# Designing a minibinder against mosquito odorant-binding protein 56e

The target is odorant-binding protein 56e from Culicidae.

Target sequence: MSVRAFLPLAMLALLQKTTMEQLQKTGEIMRTVCLGKSRASLDQVEALSRREEQLPEGKEIMCYANCVLEMMQAMRKGKVIVDSAIKQIDMMLPEDIAEPTVKAFNMCRNSADGIKNNCEAAYAFLKCNRDNNPKFFFA

Starting minibinder: DEEERMYLFQLLMKATAFMVDNGASEKDIKRFEKIFEKYADFMDGEGPDIAEDVLEVVEDVLEEEAKKAEQ

The predicted pose of the binder on its target:
Amino acid sequence: MSVRAFLPLAMLALLQKTTMEQLQKTGEIMRTVCLGKSRASLDQVEALSRREEQLPEGKEIMCYANCVLEMMQAMRKGKVIVDSAIKQIDMMLPEDIAEPTVKAFNMCRNSADGIKNNCEAAYAFLKCNRDNNPKFFFA
Amino acid sequence: DEEERMYLFQLLMKATAFMVDNGASEKDIKRFEKIFEKYADFMDGEGPDIAEDVLEVVEDVLEEEAKKAEQ
């Protein structure tokens, strides 16, 4: 019952793409949650966002990346969920970020194949996307 | 259901953006942080029936914020 009443209001909000300010604020919430779950350090997380730096190493930062990617519906149980993630990117991100992000997701759809550890699989996908997206952004 | 999970995440993202744009209190932001935390726990290893509980909480929060914004 409440789901049906909520959907019309949500549909109106979903007609608008997210601004960069809104994206940044939502990313801060995801960061807060995934830092708490992963025991990664803030220094490691900030290094993910800086493309010129080497990716930090360690199971904690890999599981942070998995936490964020799972929340975004890009990964689940070590598998890349390309089609649904692309749909979300197209609906939510500004076009100048969405286009290169969709391209990178497609290029990287097999980057986690054969990796058993979920956190390692997510990190491989992240690395591939960072290497192939000139507009790379991560929480 | 995977489509339902994607829809739920989209709702969370848009509801968070709406809340921020309309001057949400720190209390409201922390409430959304807890909702995101439950969602992350669900994605880590629990079954799909937790998604319905999260959806109901998100709807309640968004309905309250929509009522506030119109009053």

All structures and changes in binding described here come from computation, not measurement.

## Helix 2 and the target's N-terminal helix

The first step makes D44Q and L62V in the starting design, our initial reference. Binder Asp44 sits near the like-charged target Glu70, while Leu62 has no steady contact. The pair is predicted to be tolerated. Gln44 hydrogen bonds to Glu70 and Val62 grazes target Leu9, but easing the repulsion brings no net gain, so the reference stays.

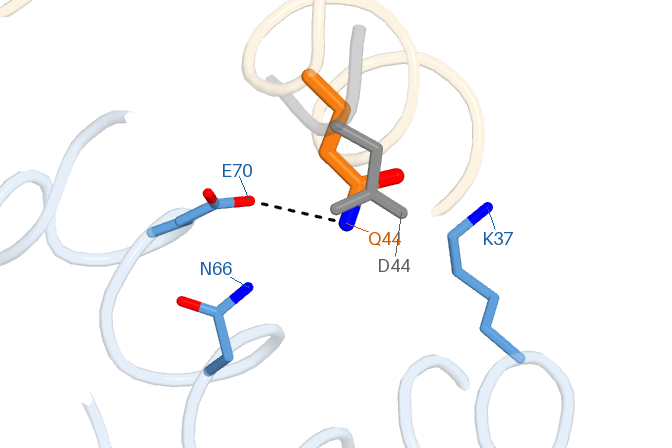
D44Q near target Lys37, Asn66 and Glu70, with the old side chain gray, the new one orange and target residues blue. Only one of the repeated predictions is pictured each time, with dashes for its possible hydrogen bonds; the text follows the consensus of the predictions, so the two can differ.

Next come L11E and L55K. Binder Leu11 rests against target Phe6 and Ala10, and Leu55 has no lasting partner. Predicted affinity is about unchanged, and neither is kept. The pose shifts, Glu11 only brushes target Leu7 and Met11, and Lys55 finds no partner. Leu11's original contacts therefore seem dispensable.

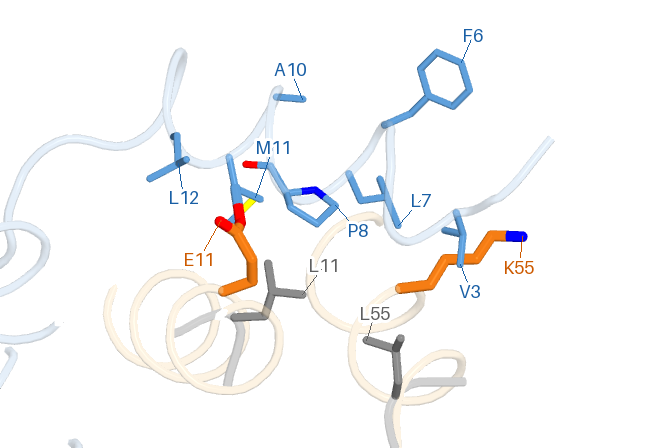
L11E and L55K beside target Phe6, Leu7, Ala10 and Met11.

E33S shortens a helix 2 glutamate that lies against target Ile29 and Thr32. The variant is predicted to bind worse and is dropped. It has no reliable pose, but serine is probably too short to cover that surface, and it is also a poorer helix former.

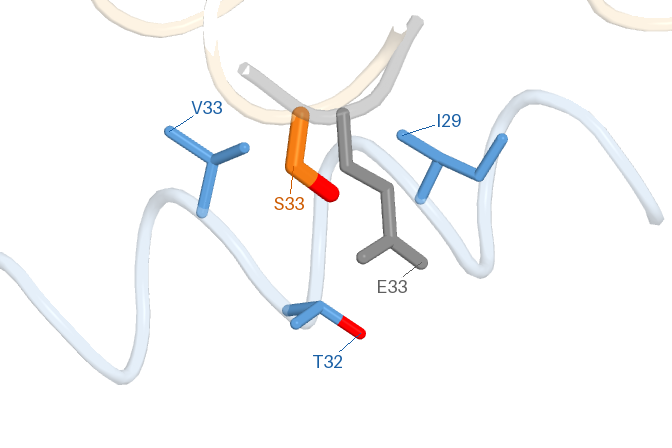
E33S with target Ile29, Thr32 and Val33.

A40D changes a binder alanine touching target Lys37, while L55M changes the noncontacting Leu55. The prediction comes out level, leaving the reference in place. Asp40 and Asp44 form salt bridges with target Arg76, but binder Glu2 loses its own, and Asp40 lies near target Glu70. These electrostatic changes may cancel. Met55 stays out of contact.

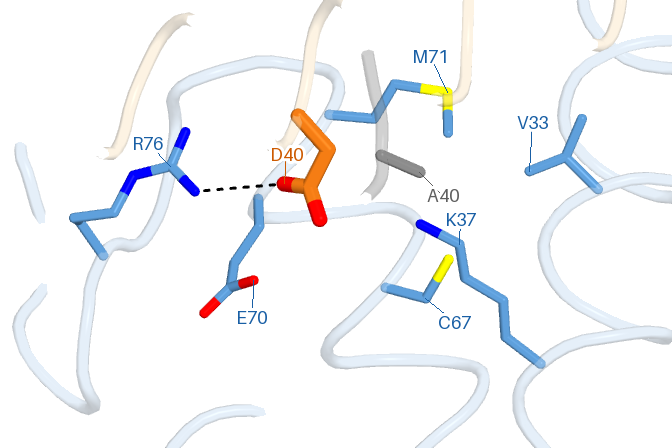
A40D among target Lys37, Glu70 and Arg76.

## Helix 1 and its neighboring helices

F9I, A17R, V20I and L62I arrive together. Binder Phe9 nestles among target Met30, Met71, Met72 and Gln88, Ala17 meets Gln22, Val20 meets Lys25, and Leu62 has no stable contact. The set is predicted to be damaging and is discarded. No trustworthy pose emerges. Losing the aromatic ring from a methionine pocket is a plausible cause, as is crowding by Arg17, but neither is isolated.

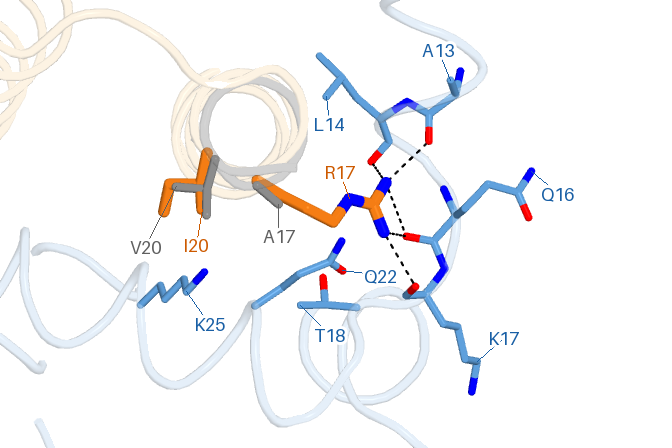
A17R and V20I near target Gln22 and Lys25.

D41E lengthens the helix 2 aspartate that forms a salt bridge with target Lys37. Predicted binding holds steady, and the substitution is not adopted. Glu41 makes no persistent contact, which suggests that the bridge contributes little, as is common for exposed ion pairs.

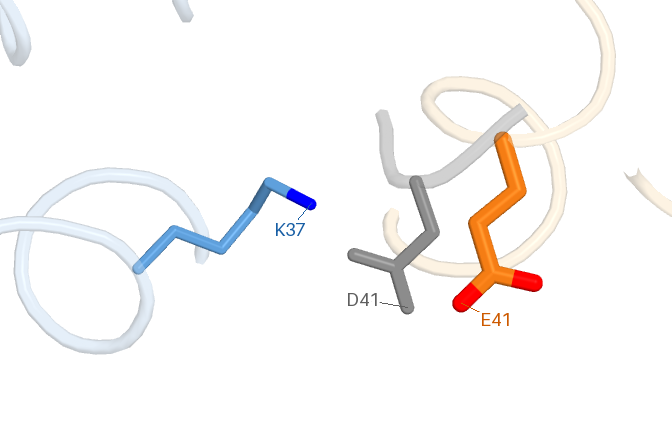
D41E beside target Lys37.

A51I enlarges a helix 3 residue that has no steady contact with the target. Predicted affinity is far higher, and this becomes the reference. Ile51 makes no steady contact either, but the pose shifts: binder Thr16 gains target Lys25, and Val20 gains Glu21 and Gln22, while Met13 leaves Thr26 and Leu11 leaves Ala10. The effect appears indirect, perhaps through altered packing of the binder's own helices.

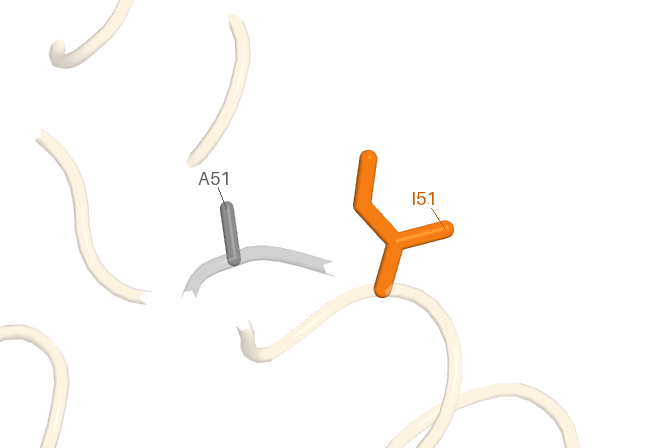
A51I, with the earlier binder overlaid on the new pose and no target residue near enough to draw.

The following step combines D21G, D44E, L55P and E59K. Binder Asp21 hydrogen bonds to target Gln22, Asp44 now pairs with Arg76, Leu55 has no steady partner, and Glu59 skims Val3. This variant falls far behind in the prediction and is rejected. It has no dependable pose. Proline and glycine both destabilize helices, so damage to the fold is a reasonable guess, though any of the substitutions could contribute.

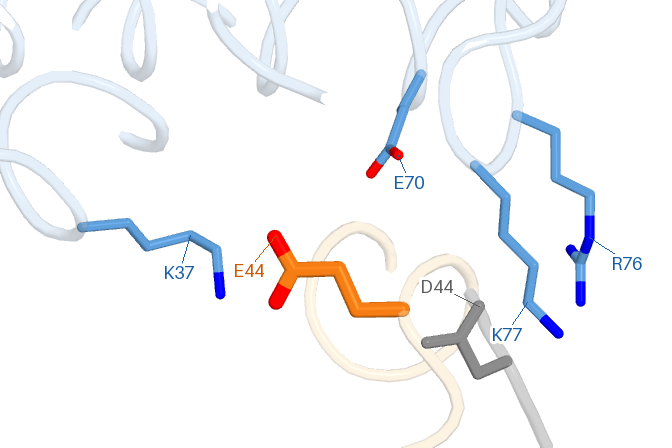
D44E near target Lys37, Glu70 and Arg76, with the variant overlaid on the earlier design's pose.

## The face toward target Gln88 and the methionines

Q10R replaces a binder glutamine that leans on and hydrogen bonds to target Gln88, and A17V enlarges the alanine against Gln22. Predicted affinity is lower, so both are dropped. Arg10 only grazes target Leu14, Met91 and Met92. Val17 still touches Gln22, but the pose moves and binder Val20 loses Glu21 and Gln22, contacts that came with A51I. Either larger side chain might be unseating helix 1.

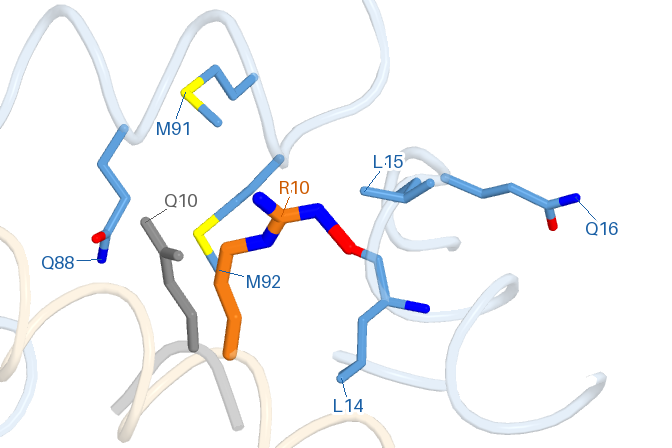
Q10R near target Leu14, Gln88, Met91 and Met92.

Q10E alone puts a charge on that same partner of target Gln88. It is predicted to be tolerated, and the reference stands. Glu10 makes only glancing contact with Gln88 and Met91, while binder Met13 regains target Thr26. The Gln10 hydrogen bond looks optional, so its loss probably does not explain the previous step.

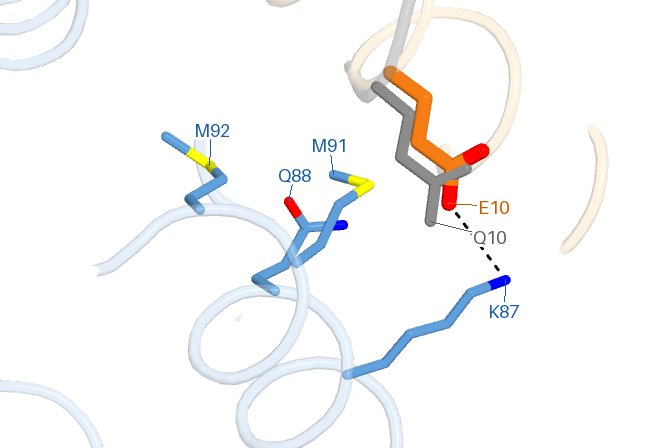
Q10E with target Lys87, Gln88, Met91 and Met92.

F36Y adds a hydroxyl to the binder ring lying against target Ile29, Met30 and Met71, and L55K again replaces the noncontacting leucine. The design is predicted to bind worse and is set aside. In a shifted pose, Tyr36 loses Ile29, binder Phe9 loses Met30, and Lys55 reaches target Phe6. Since L55K was tolerated earlier, albeit in another background, a polar hydroxyl in this greasy patch is the likelier culprit.

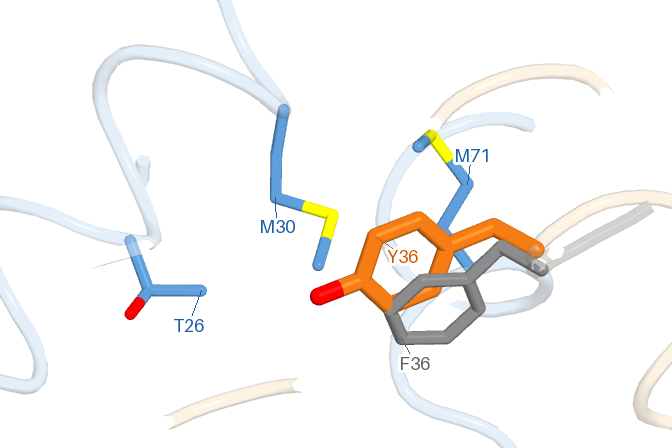
F36Y with target Thr26, Met30 and Met71, the earlier binder overlaid on the new pose.

M6Q and M43L replace two binder methionines. Met6 touches target Gln73, Ser84 and Gln88, while Met43 touches Glu70 and hydrogen bonds through its backbone to Arg76. The pair comes out ahead in the prediction and is carried forward. Gln6 hydrogen bonds to Ser84 and still meets Gln88. Leu43 keeps only the backbone bond, and binder Asp44 loses its Arg76 bridge. An amide plausibly suits the polar surroundings of position 6, though the credit cannot be divided.

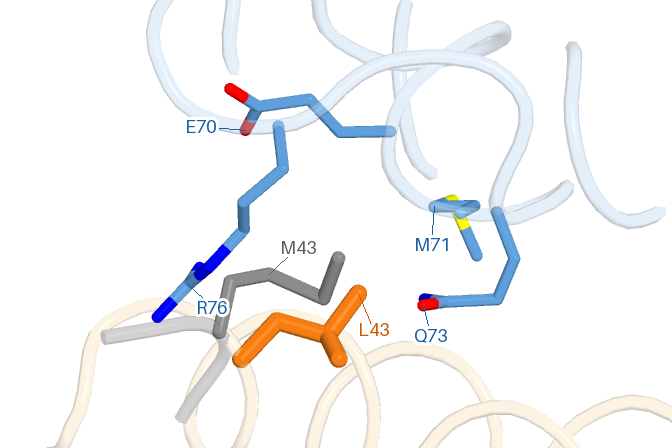
M43L near target Glu70, Met71, Gln73 and Arg76.

## Around target Gln16 and Met92

Now Q10T is paired with K14Q. Binder Gln10 currently rests on target Met92, and Lys14 lies along Leu12, Ala13 and Met92 while hydrogen bonding to the Gln16 backbone. Predicted affinity hardly moves, and the pair is not kept. Thr10 contacts target Leu12 and Leu15 and hydrogen bonds to Gln88. Gln14 turns to Met11 and Leu15, without the backbone bond. This looks like an even exchange of contacts.

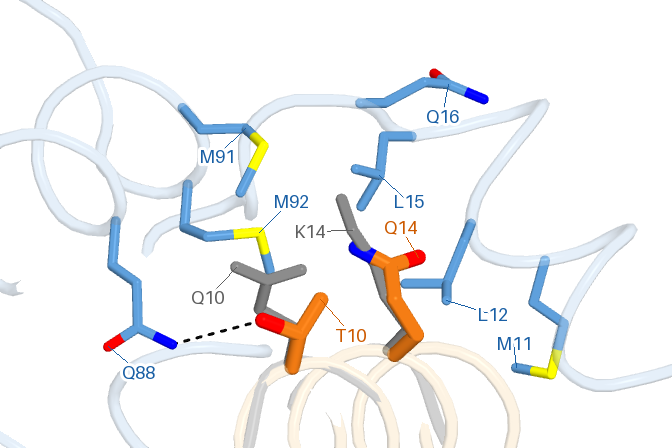
K14Q and Q10T among target Met11, Leu15, Gln16, Gln88 and Met92.

K14Q returns, replacing the same lysine, this time with L55F, where the binder leucine just grazes target Phe6. The combination is predicted to be advantageous and becomes the reference. Gln14 retains the Gln16 backbone bond and the Met92 contact, Phe55 settles against target Pro8, and binder Leu11 gains target Leu12. Aromatic rings pack well with proline, so Phe55 may be the main contributor, although Gln14 also sits differently than in the previous step.

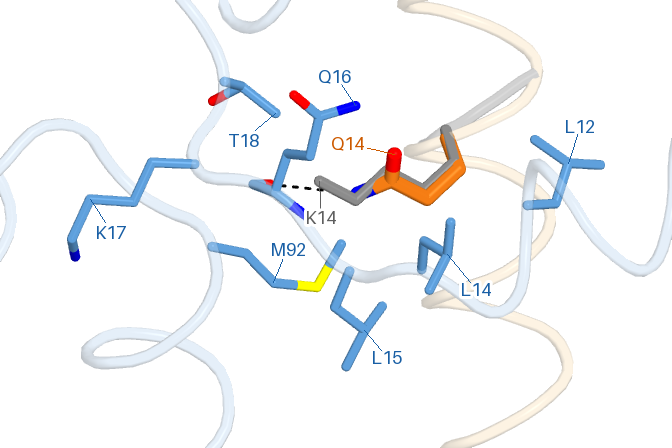
K14Q near target Leu15, Gln16 and Met92.

M13W enlarges the binder methionine touching target Met92, while F55L removes the ring from target Pro8. Together they come out behind in the prediction and are discarded. Trp13 reaches target Thr18, Leu23, Thr26, Met92 and Leu93, yet binder Phe9 loses Met30, Arg5 loses Gln73, and Leu55 has no stable contact. Tryptophan may displace its neighbors, or the missing Phe55 may account for the decline. Extra contacts at one position guarantee nothing.

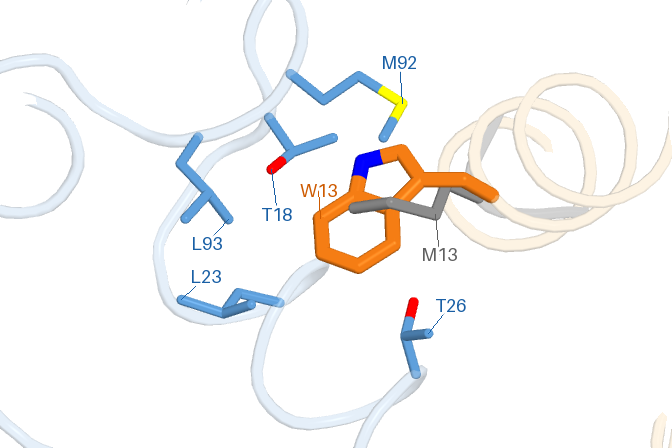
M13W among target Thr18, Leu23, Thr26, Met92 and Leu93.

## The methionine pocket and its surroundings

R5Q, F9W, L11A and T16Q all alter helix 1. Binder Arg5 hydrogen bonds to target Gln73 and lies against the like-charged Arg76. Phe9 occupies the pocket of Met30, Met71 and Met72, Leu11 touches Leu12, and Thr16 meets Lys25 and Thr26. The variant is predicted to bind far worse and is rejected. Without a credible pose the cause is uncertain, but tryptophan may overfill the pocket. Both variants lacking Phe9 fare poorly, each with other substitutions present.

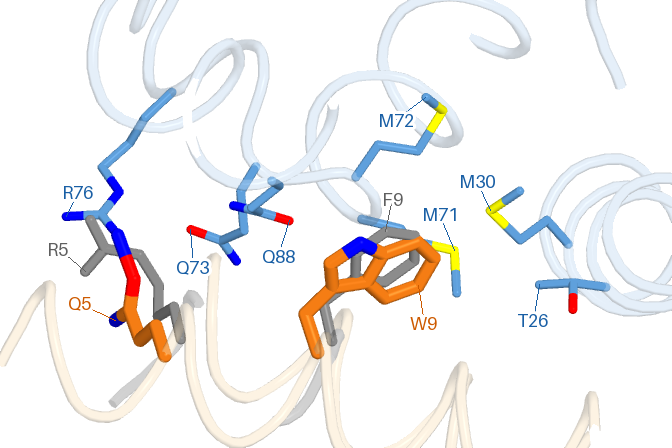
F9W and R5Q near target Met30, Met71, Met72, Gln73 and Arg76.

F18V, F32M, E37K and E56D span all three helices. Binder Phe32 touches target Ile29 and Glu37 touches Val33, while Phe18 and Glu56 have no steady partners. This design is predicted to bind better, and all four are kept. Met32 and Lys37 preserve the old contacts, Val18 still has none, and Asp56 forms a salt bridge with target Arg4. Binder Phe36 also gains Thr26, and Phe55 gains Leu7. A firmer hold on the target's N-terminal helix may explain the gain, though no substitution is isolated.

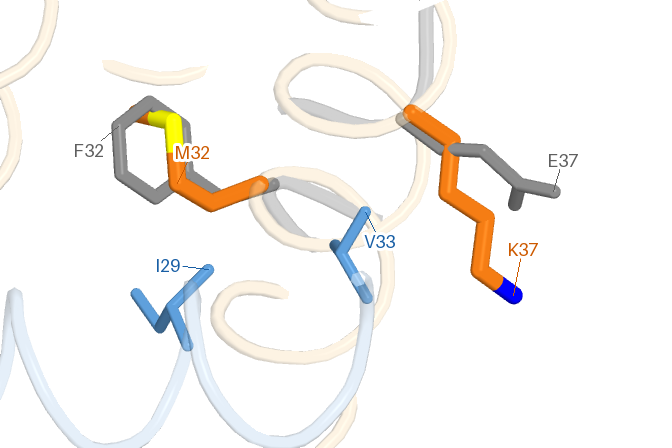
F32M and E37K beside target Ile29 and Val33.

## What this target wants

The best design carries M6Q, K14Q, F18V, F32M, E37K, M43L, A51I, L55F and E56D. It is predicted to bind far better than the start, with a confidently modelled interface.

Final sequence: DEEERQYLFQLLMQATAVMVDNGASEKDIKRMEKIFKKYADFLDGEGPDIIEDVFDVVEDVLEEEAKKAEQ

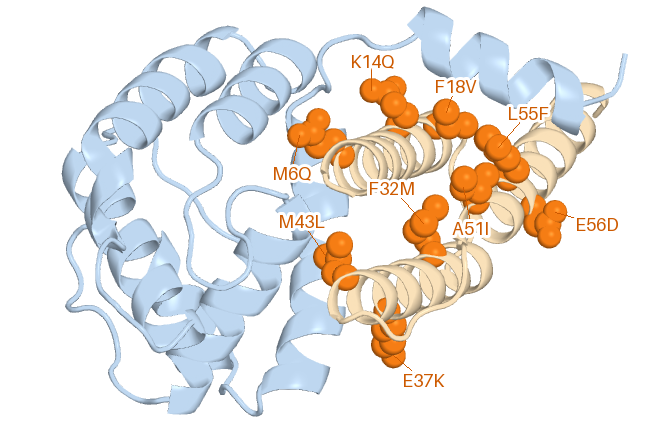
The whole final complex, target pale blue and binder pale orange, with side chains that differ from the start as orange spheres.

The predictions favor phenylalanines at binder positions 9 and 36 against the hydrophobic patch around target Met30 and Met71. Nearby, they favor Met13 on target Met92, a long side chain at 33 across Ile29 and Thr32, and compact Ala17 and Val20 by Gln22. Glutamine suits position 6, where it bonds to Ser84, and position 14, beside Leu15 and Met92. On helix 3, the preferred design sets an aromatic ring at 55 against target Leu7, Pro8 and Met11, and acidic residues at 56 and 59 against Arg4. The clearest single gain comes from isoleucine at 51, without steady target contact.

Positions 10, 41 and 44 appear more forgiving, and rearranging charges around target Lys37, Glu70 and Arg76 offers little predicted benefit. The predictions argue against serine at 33. More tentatively, since these came in combinations, they disfavor resizing Phe9, tyrosine at 36, extra bulk at 13 or 17, and proline or glycine within the helices.